# Designing a minibinder for a Knr4/Smi1-like protein

The target is a Knr4/Smi1-like domain-containing protein from Streptomycetaceae.

Target sequence: MNDGLPDGWTIERVRSVSGDAEAVPLSLERLVVLEEHGRADYTPLRPDVILSFHGLCLVQADDDWFMGDLGTDGSIICWSSYGTDLGEAIQGL

Starting binder: DDSAREILRELLEFAIALKEELERLLSSSGDADREVYEAYLNIASRWIRRLEEMLENGASEEEVERFEYQFRHTMRFIARKIEELLQSQ

The predicted pose of the binder on its target:
């Protein structure tokens, strides 16, 4: 359930730090891609964790955190990255 | 670097306008949408603080460009979400 969140993190801590009381993890069974700087080129990501903040998403893949948004079809397109620290990634929202 | 500061000022104006709109929506909305508007208000407040810090301390052209890209994606998403919420009333 909380598998994959970094040590010391819970969904409750995510909610507290982000200021979004309804932040939730999402199912990994969805298409997630990285968009390269406004180009129409997309690189698939293999997410280990997906967090949703009313549709703005943080996705962990290969230890890095990416930011993107949830589409109506359930896919996620990421367009920014934040390195390995979830706390810094949340401050990037 | 003068164009970088102009970009930051433009983004700050947008972030303040968004914050004011979200405050208005919070005061006029029902309980169902309150959590969404509060979450987005927190986001706008963080953007304002970062923009003010960048204007005070200076930022490289590359840092400003990267920040603007993220800002515009976030703003587009938030604006679309607000429109969806207003249409569902």
């Amino acid at each position: 359930m909380n598998d994959g969140l970094p040590d010391g993190w819970t969904i409750e801590r995510v909610r507290s730090v982000s200021g979004d009381a309804e932040a939730v993890p999402l199912s990994l069974e969805r298409l997630v891609v990285l968009e390269e700087h406004g180009r129409a080129d997309y690189t698939p990501l293999r997410p280990d964790v997906i967090l949703s903040f009313h549709g703005l998403c943080l996705v962990q893949a290969d230890d890095d955190w990416f930011m993107g948004d949830l589409g109506t079809d359930g896919s996620i397109i990421c367009w920014s990255s934040y390195g390995t620290d979830l706390g810094e990634a949340i401050q990037g929202l | 670097d003068d164009s970088a500061r102009e970009i930051l000022r433009e983004l700050l104006e947008f972030a303040i306008a968004l914050k004011e709109e979200l405050e208005r929506l919070l005061s006029s909305s029902g309980d169902a949408d309150r959590e969404v508007y509060e979450a987005y208000l927190n986001i706008a407040s963080r953007w304002i603080r970062r923009l003010e810090e960048m204007l005070e301390n200076g930022a490289s052209e590359e840092e400003v460009e990267r920040f603007e890209y993220q800002f515009r994606h976030t703003m587009r998403f938030i604006a679309r979400k607000i429109e969806e919420l207003l249409q569902s009333q």

All structures and binding changes here are computer predictions, not laboratory measurements.

## Along binder helices 2 and 3

What happens when binder glutamate 35 to glutamine is combined with histidine 73 to leucine? Predicted affinity is lower. Gln35 removes a like-charge pairing with target Glu22, and Leu73 still lies against target Trp79, but binder Arg50 loses its hydrogen bond to the target Leu93 backbone. Neither mutation can be blamed individually.

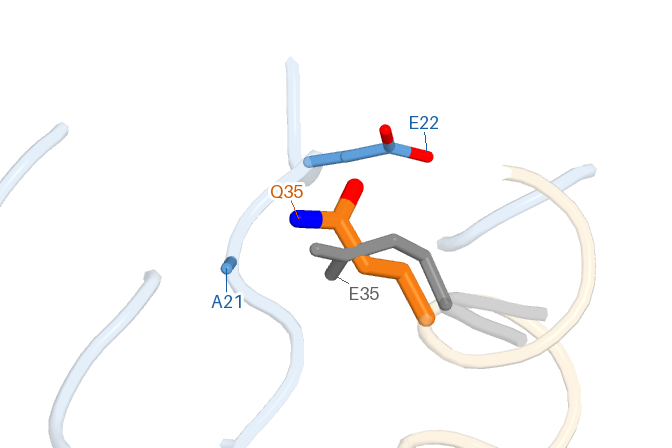
Glutamate 35 to glutamine near target Ala21 and Glu22, with the old side chain gray, the new one orange and target residues blue. Throughout, dashed lines are the polar contacts of just the one model drawn; some don't hold up in repeat predictions, and the text doesn't count them.

How does alanine 39 to glutamine fare in helix 2? It is a far poorer predicted binder. Gln39 keeps alanine's contact with target Asp20 and reaches His54, but binder Tyr40, Asn42 and Trp47 each lose an interaction. The longer side chain probably crowds the helix out of place.

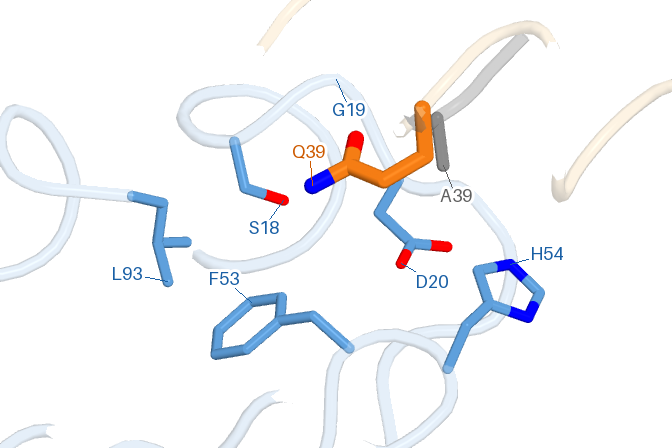
Alanine 39 to glutamine among target Gly19, Asp20 and His54.

What about glutamine 70 to proline with phenylalanine 77 to valine, both in helix 3? The pair underperforms in silico. Pro70 gives up target Tyr82, while Val77 keeps target Leu56 and Asp69 and trades Gly55 for Trp79. Despite new packing elsewhere, binder Arg50 loses its hydrogen bond. Proline may also strain the helix.

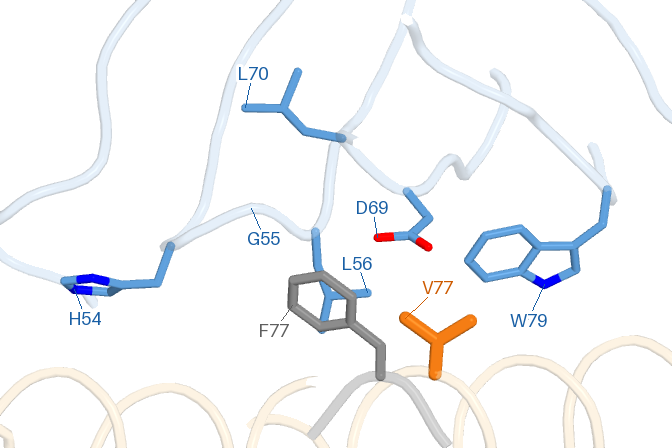
Phenylalanine 77 to valine beside target Gly55, Leu56, Asp69 and Trp79.

What do glutamine 70 to phenylalanine and histidine 73 to phenylalanine do together? They are expected to reduce affinity sharply. The original residues rest on target Tyr82 and Trp79, respectively. Two rigid rings may be too bulky here, but the variant cannot be placed reliably, so its contacts are unknown.

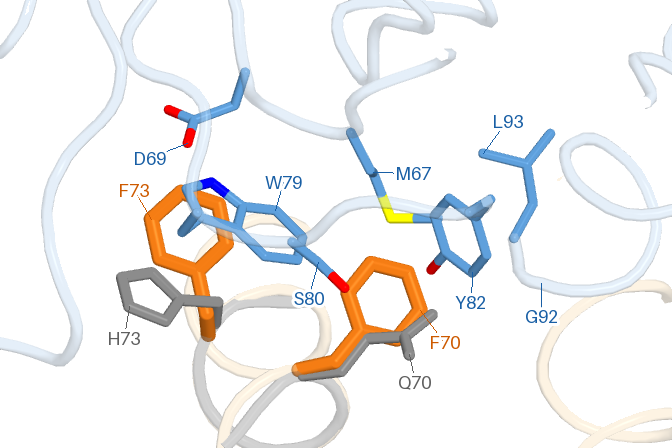
Glutamine 70 and histidine 73 to phenylalanine, overlaid on the parent's pose near target Trp79 and Tyr82.

And phenylalanine 77 to proline alone? Predicted affinity falls. The ring covers target Gly55, Leu56 and Asp69, whereas proline reaches only Asp69, and binder Arg50 loses its target contacts. Together with the valine variant, this suggests the position benefits from a large side chain.

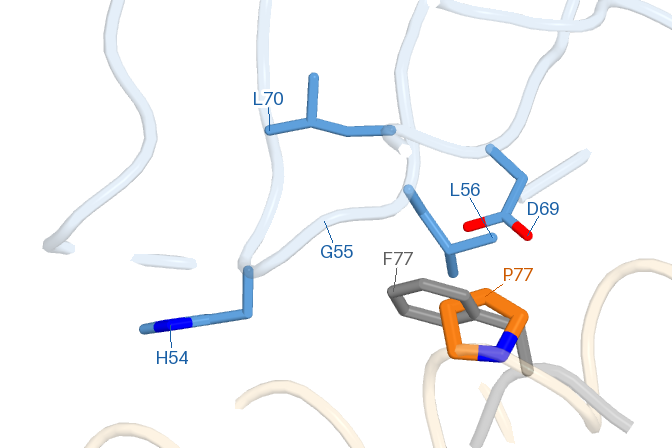
Phenylalanine 77 to proline near target Gly55, Leu56 and Asp69.

## The target's C-terminus and His54

What follows from arginine 50 to valine in helix 2? The variant underperforms badly in silico. Arginine lies against target Gly92 and hydrogen-bonds to the backbone of Leu93, the last residue. Valine makes no lasting contact, presumably because it lacks both the reach and the hydrogen-bond donors.

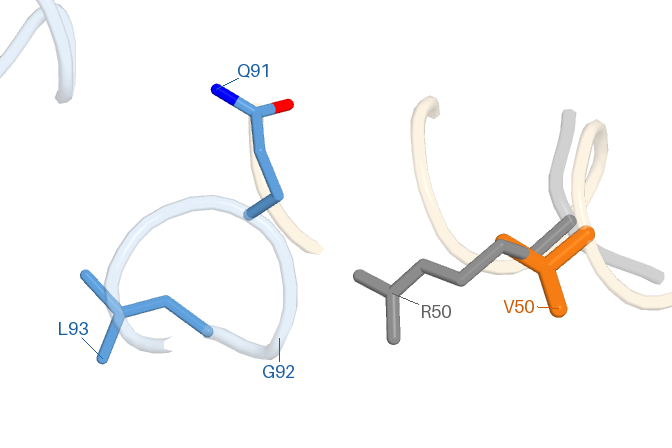
Arginine 50 to valine opposite target Gly92 and Leu93.

How do serine 29 to alanine, in a loop, and lysine 81 to glycine, in helix 3, fare? Predicted affinity is much lower. Position 29 has no persistent target contact either way, and Lys81 only grazes target His54. Yet binder Val36 and Tyr40 lose interactions with His54, and binder Ala39 shifts from Asp20 to His54. Glycine may loosen the helix, but the cause is uncertain.

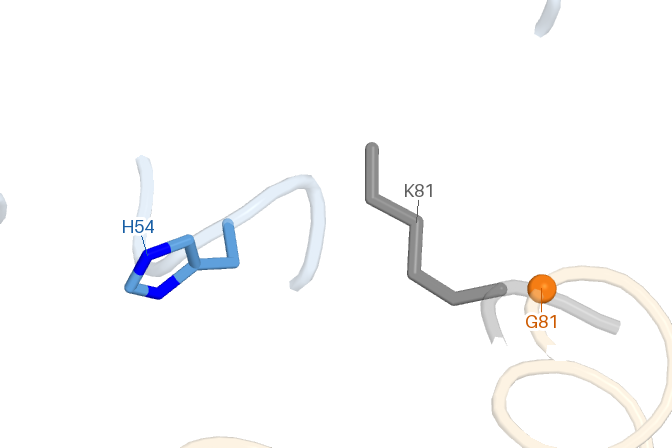
Lysine 81 to glycine near target His54.

## Around target Trp79 and the loops at Glu22 and His54

What comes of glutamine 70 to asparagine with histidine 73 to lysine? This design outperforms the parent in silico and replaces it. Where Gln70 simply rests on target Tyr82, Asn70 hydrogen-bonds to Ser80 and Tyr82 and touches Trp79. Lys73 keeps the Trp79 contact and adds a salt bridge to target Glu35. Both offer plausible polar complementarity, though their contributions cannot be separated.

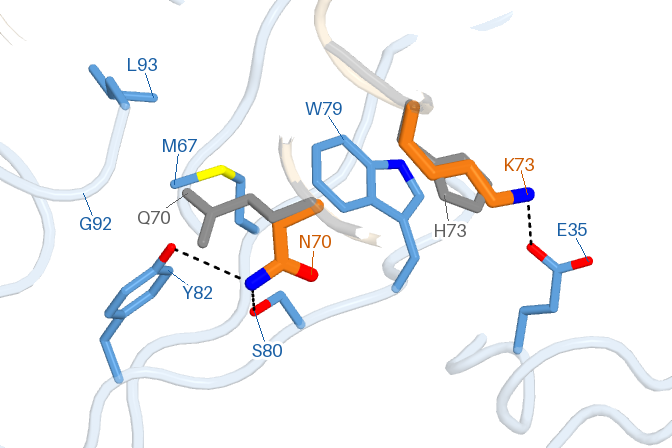
Glutamine 70 to asparagine and histidine 73 to lysine beside target Glu35, Trp79, Ser80 and Tyr82.

What about binder glutamate 35 to proline with valine 36 to alanine? Predicted affinity is essentially unchanged, so the parent stays. These helix 2 positions still touch target Glu22 and His54, respectively. Binder Arg46 and Arg50 gain backbone hydrogen bonds, perhaps offsetting interactions lost by binder Asn70 and Thr74.

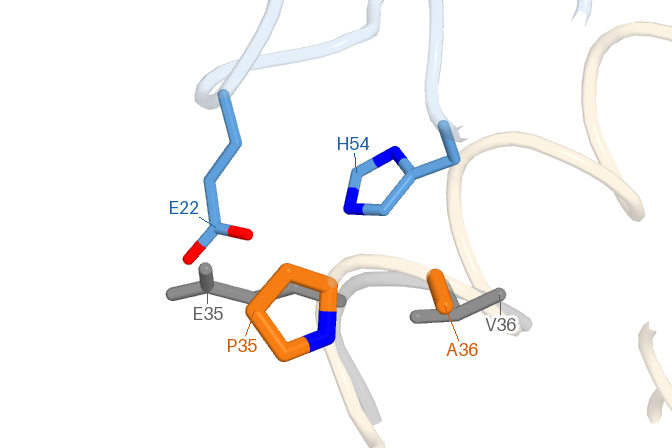
Glutamate 35 to proline and valine 36 to alanine near target Glu22 and His54.

How do valine 36 to asparagine and isoleucine 43 to leucine compare? They give a poorer predicted binder. Position 36 stays on target His54 and position 43 on target Leu93, and binder Ala39 adds a His54 contact. These contacts leave the decline unexplained.

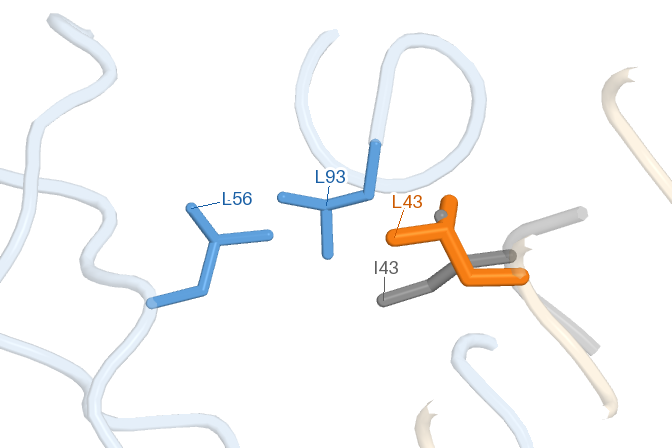
Isoleucine 43 to leucine near target Leu56 and Leu93.

What happens with arginine 66 to phenylalanine and threonine 74 to isoleucine in helix 3? Predicted affinity is higher, and this becomes the parent. Phe66 meets target Tyr82, where arginine had no stable contact. Thr74 touches only target Leu56, while Ile74 also reaches Met67, Trp79 and Leu93, likely filling this nonpolar patch better. Binder Arg46 also gains a hydrogen bond to the Leu93 backbone.

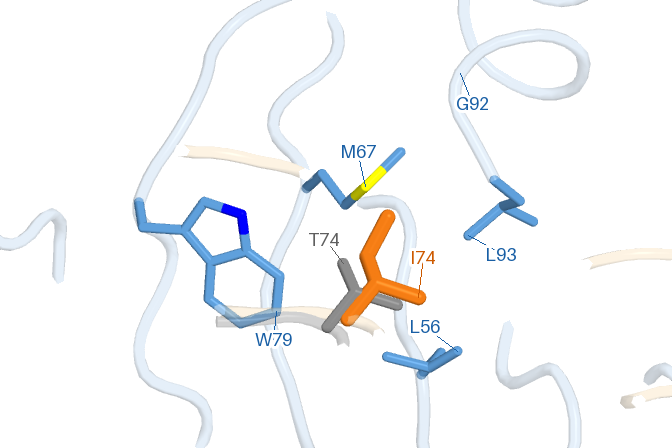
Threonine 74 to isoleucine among target Leu56, Met67, Trp79 and Leu93.

## Target Leu93 and the surrounding surface

What is the effect of arginine 46 to methionine with asparagine 70 to methionine? Predicted affinity drops steeply, and no trustworthy pose emerges. In the parent, Arg46 hydrogen-bonds to the backbones of target Ser18 and Leu93, and Asn70 to target Ser80 and Tyr82. Methionine cannot readily replace these bonds, so either loss could matter.

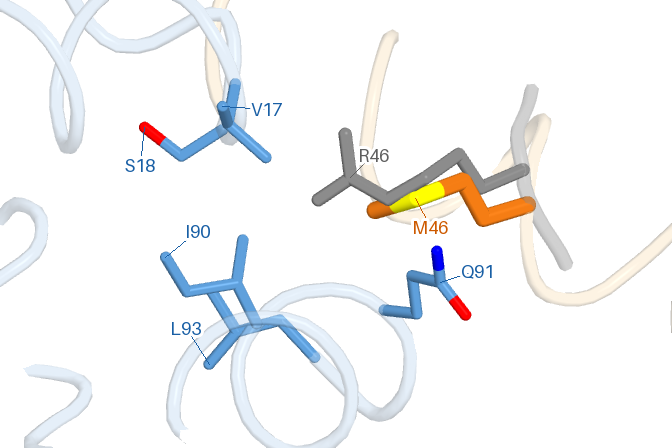
Arginine 46 to methionine near target Ser18 and Leu93.

And tryptophan 47 to histidine in helix 2? It is a better predicted binder and is carried forward. His47 still rests on target Leu93 but lacks tryptophan's hydrogen bond to that backbone, and binder Ile74 loses its Leu93 contact. The smaller ring may fit more easily, although the contacts do not account for the gain.

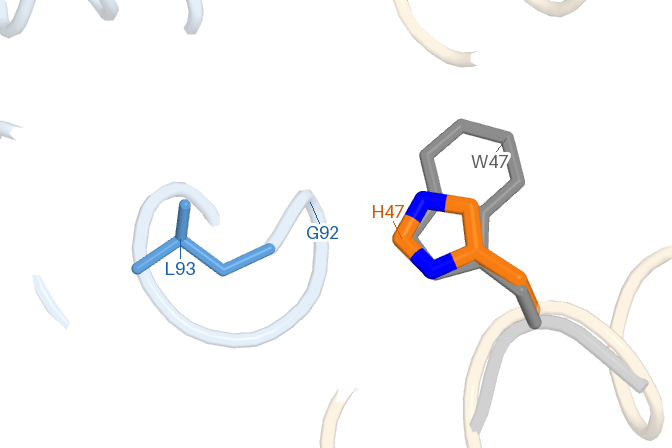
Tryptophan 47 to histidine beside target Gly92 and Leu93.

What do binder glutamate 35 to alanine and valine 36 to alanine do? The variant performs on a par with the parent in silico and is not kept. The alanines preserve contact with target Glu22 and His54. Removing the like-charge pairing again brings no net benefit, suggesting it costs little.

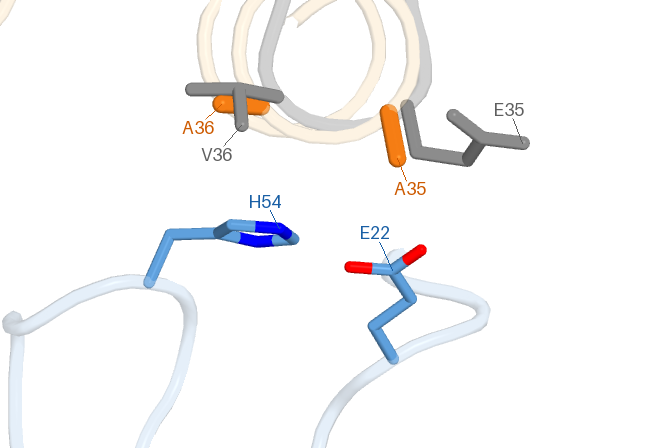
Glutamate 35 and valine 36 to alanine near target Glu22 and His54.

How about valine 36 to glutamine with arginine 46 to aspartate? The pair is expected to reduce affinity greatly, and its placement is unreliable. Val36 normally sits against target His54. Short, negative aspartate cannot donate arginine's hydrogen bonds to the target Ser18 and Leu93 backbones. That fits the methionine result, but both steps include a second mutation.

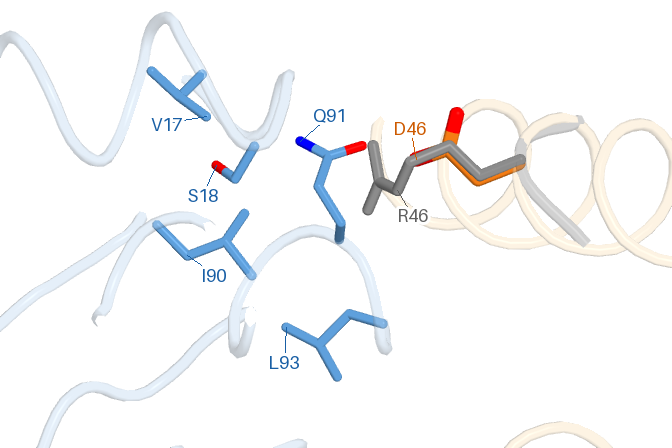
Arginine 46 to aspartate, overlaid on the parent's pose near target Ser18 and Leu93.

What results from alanine 39 to serine with phenylalanine 66 to leucine? Predicted affinity holds about level, and the parent remains. Ser39 stays against target Asp20 and adds a hydrogen bond to it. Leu66 loses the ring's contacts with target Ser80 and Tyr82, and binder Asn70 leaves Trp79. The effects may cancel, or each may be minor.

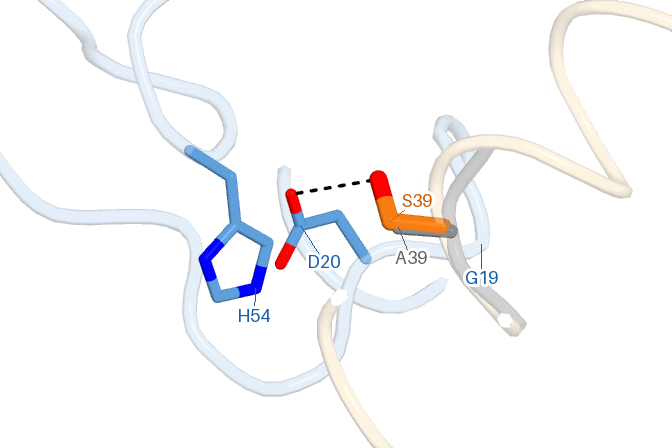
Alanine 39 to serine beside target Gly19, Asp20 and His54.

How does binder glutamate 35 to glutamine fare alongside isoleucine 43 to tyrosine? It underperforms in silico. Gln35 still touches target Glu22. Tyr43 keeps target Leu93, adds Phe53 and Leu56, and hydrogen-bonds to Asp20, while binder Ile78 loses Leu56. More contacts need not mean a better fit: the ring may disturb neighboring packing, though it is not tested alone.

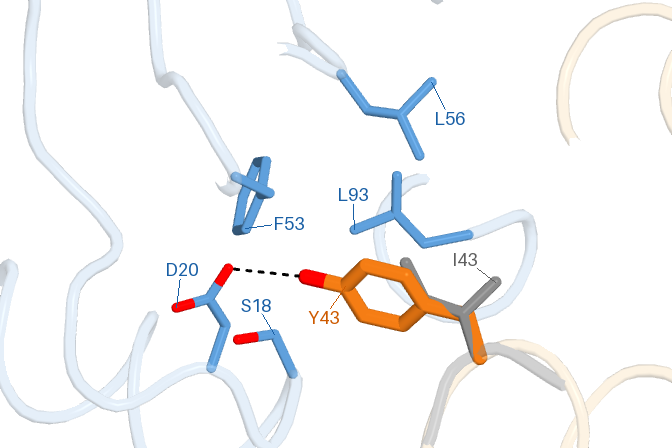
Isoleucine 43 to tyrosine among target Asp20, Phe53, Leu56 and Leu93.

What does isoleucine 74 to leucine do? Predicted affinity is lower. Leucine keeps target Met67 and Trp79 and even adds Leu56. The two side chains are equal in size, so the difference probably lies in how their branching fits the patch.

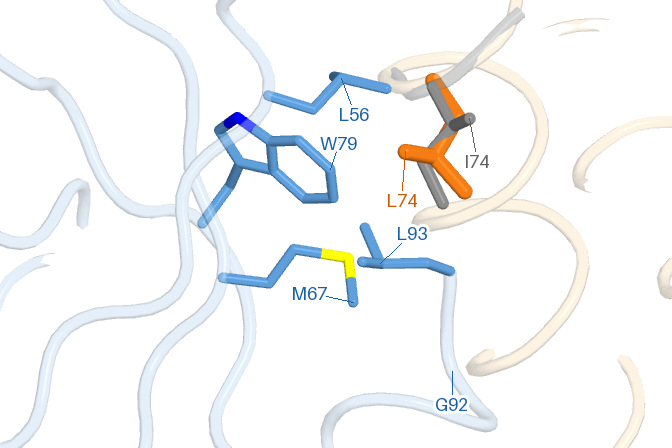
Isoleucine 74 to leucine among target Leu56, Met67 and Trp79.

## What this target wants from a binder

The best design carries His47, Phe66, Asn70, Lys73 and Ile74. It far outperforms the starting binder in silico, with a confidently predicted interface.

Final binder: DDSAREILRELLEFAIALKEELERLLSSSGDADREVYEAYLNIASRHIRRLEEMLENGASEEEVEFFEYNFRKIMRFIARKIEELLQSQ

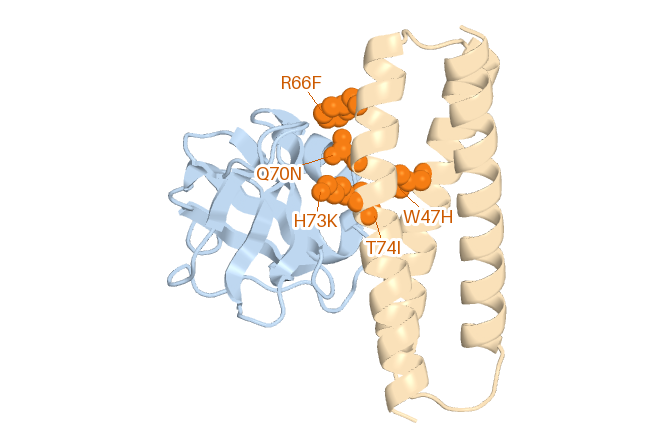
The final complex, with the target pale blue, the binder pale orange and side chains that differ from the start as orange spheres.

On binder helix 3, the predictions favor a nonpolar center with polar edges: Ile74 against target Met67 and Trp79, Phe77 over Gly55, Leu56 and Asp69, Asn70 hydrogen-bonding to Ser80 and Tyr82, and Lys73 pairing with target Glu35. Binder Phe66 adds packing but may be replaceable.

On helix 2, they favor a small residue at 39, isoleucine at 43 and histidine over tryptophan at 47. Binder Arg46 appears useful for bonding to the target backbone, and Arg50 is worth keeping, although its contacts are not evident in the final model. Binder positions 35 and 36 tolerate alanine.

The predictions argue against glutamine at binder position 39, valine at 50, leucine at 74 and proline at 77. On evidence from paired mutations only, they also discourage two phenylalanines at 70 and 73, replacing Arg46, and glycine at 81.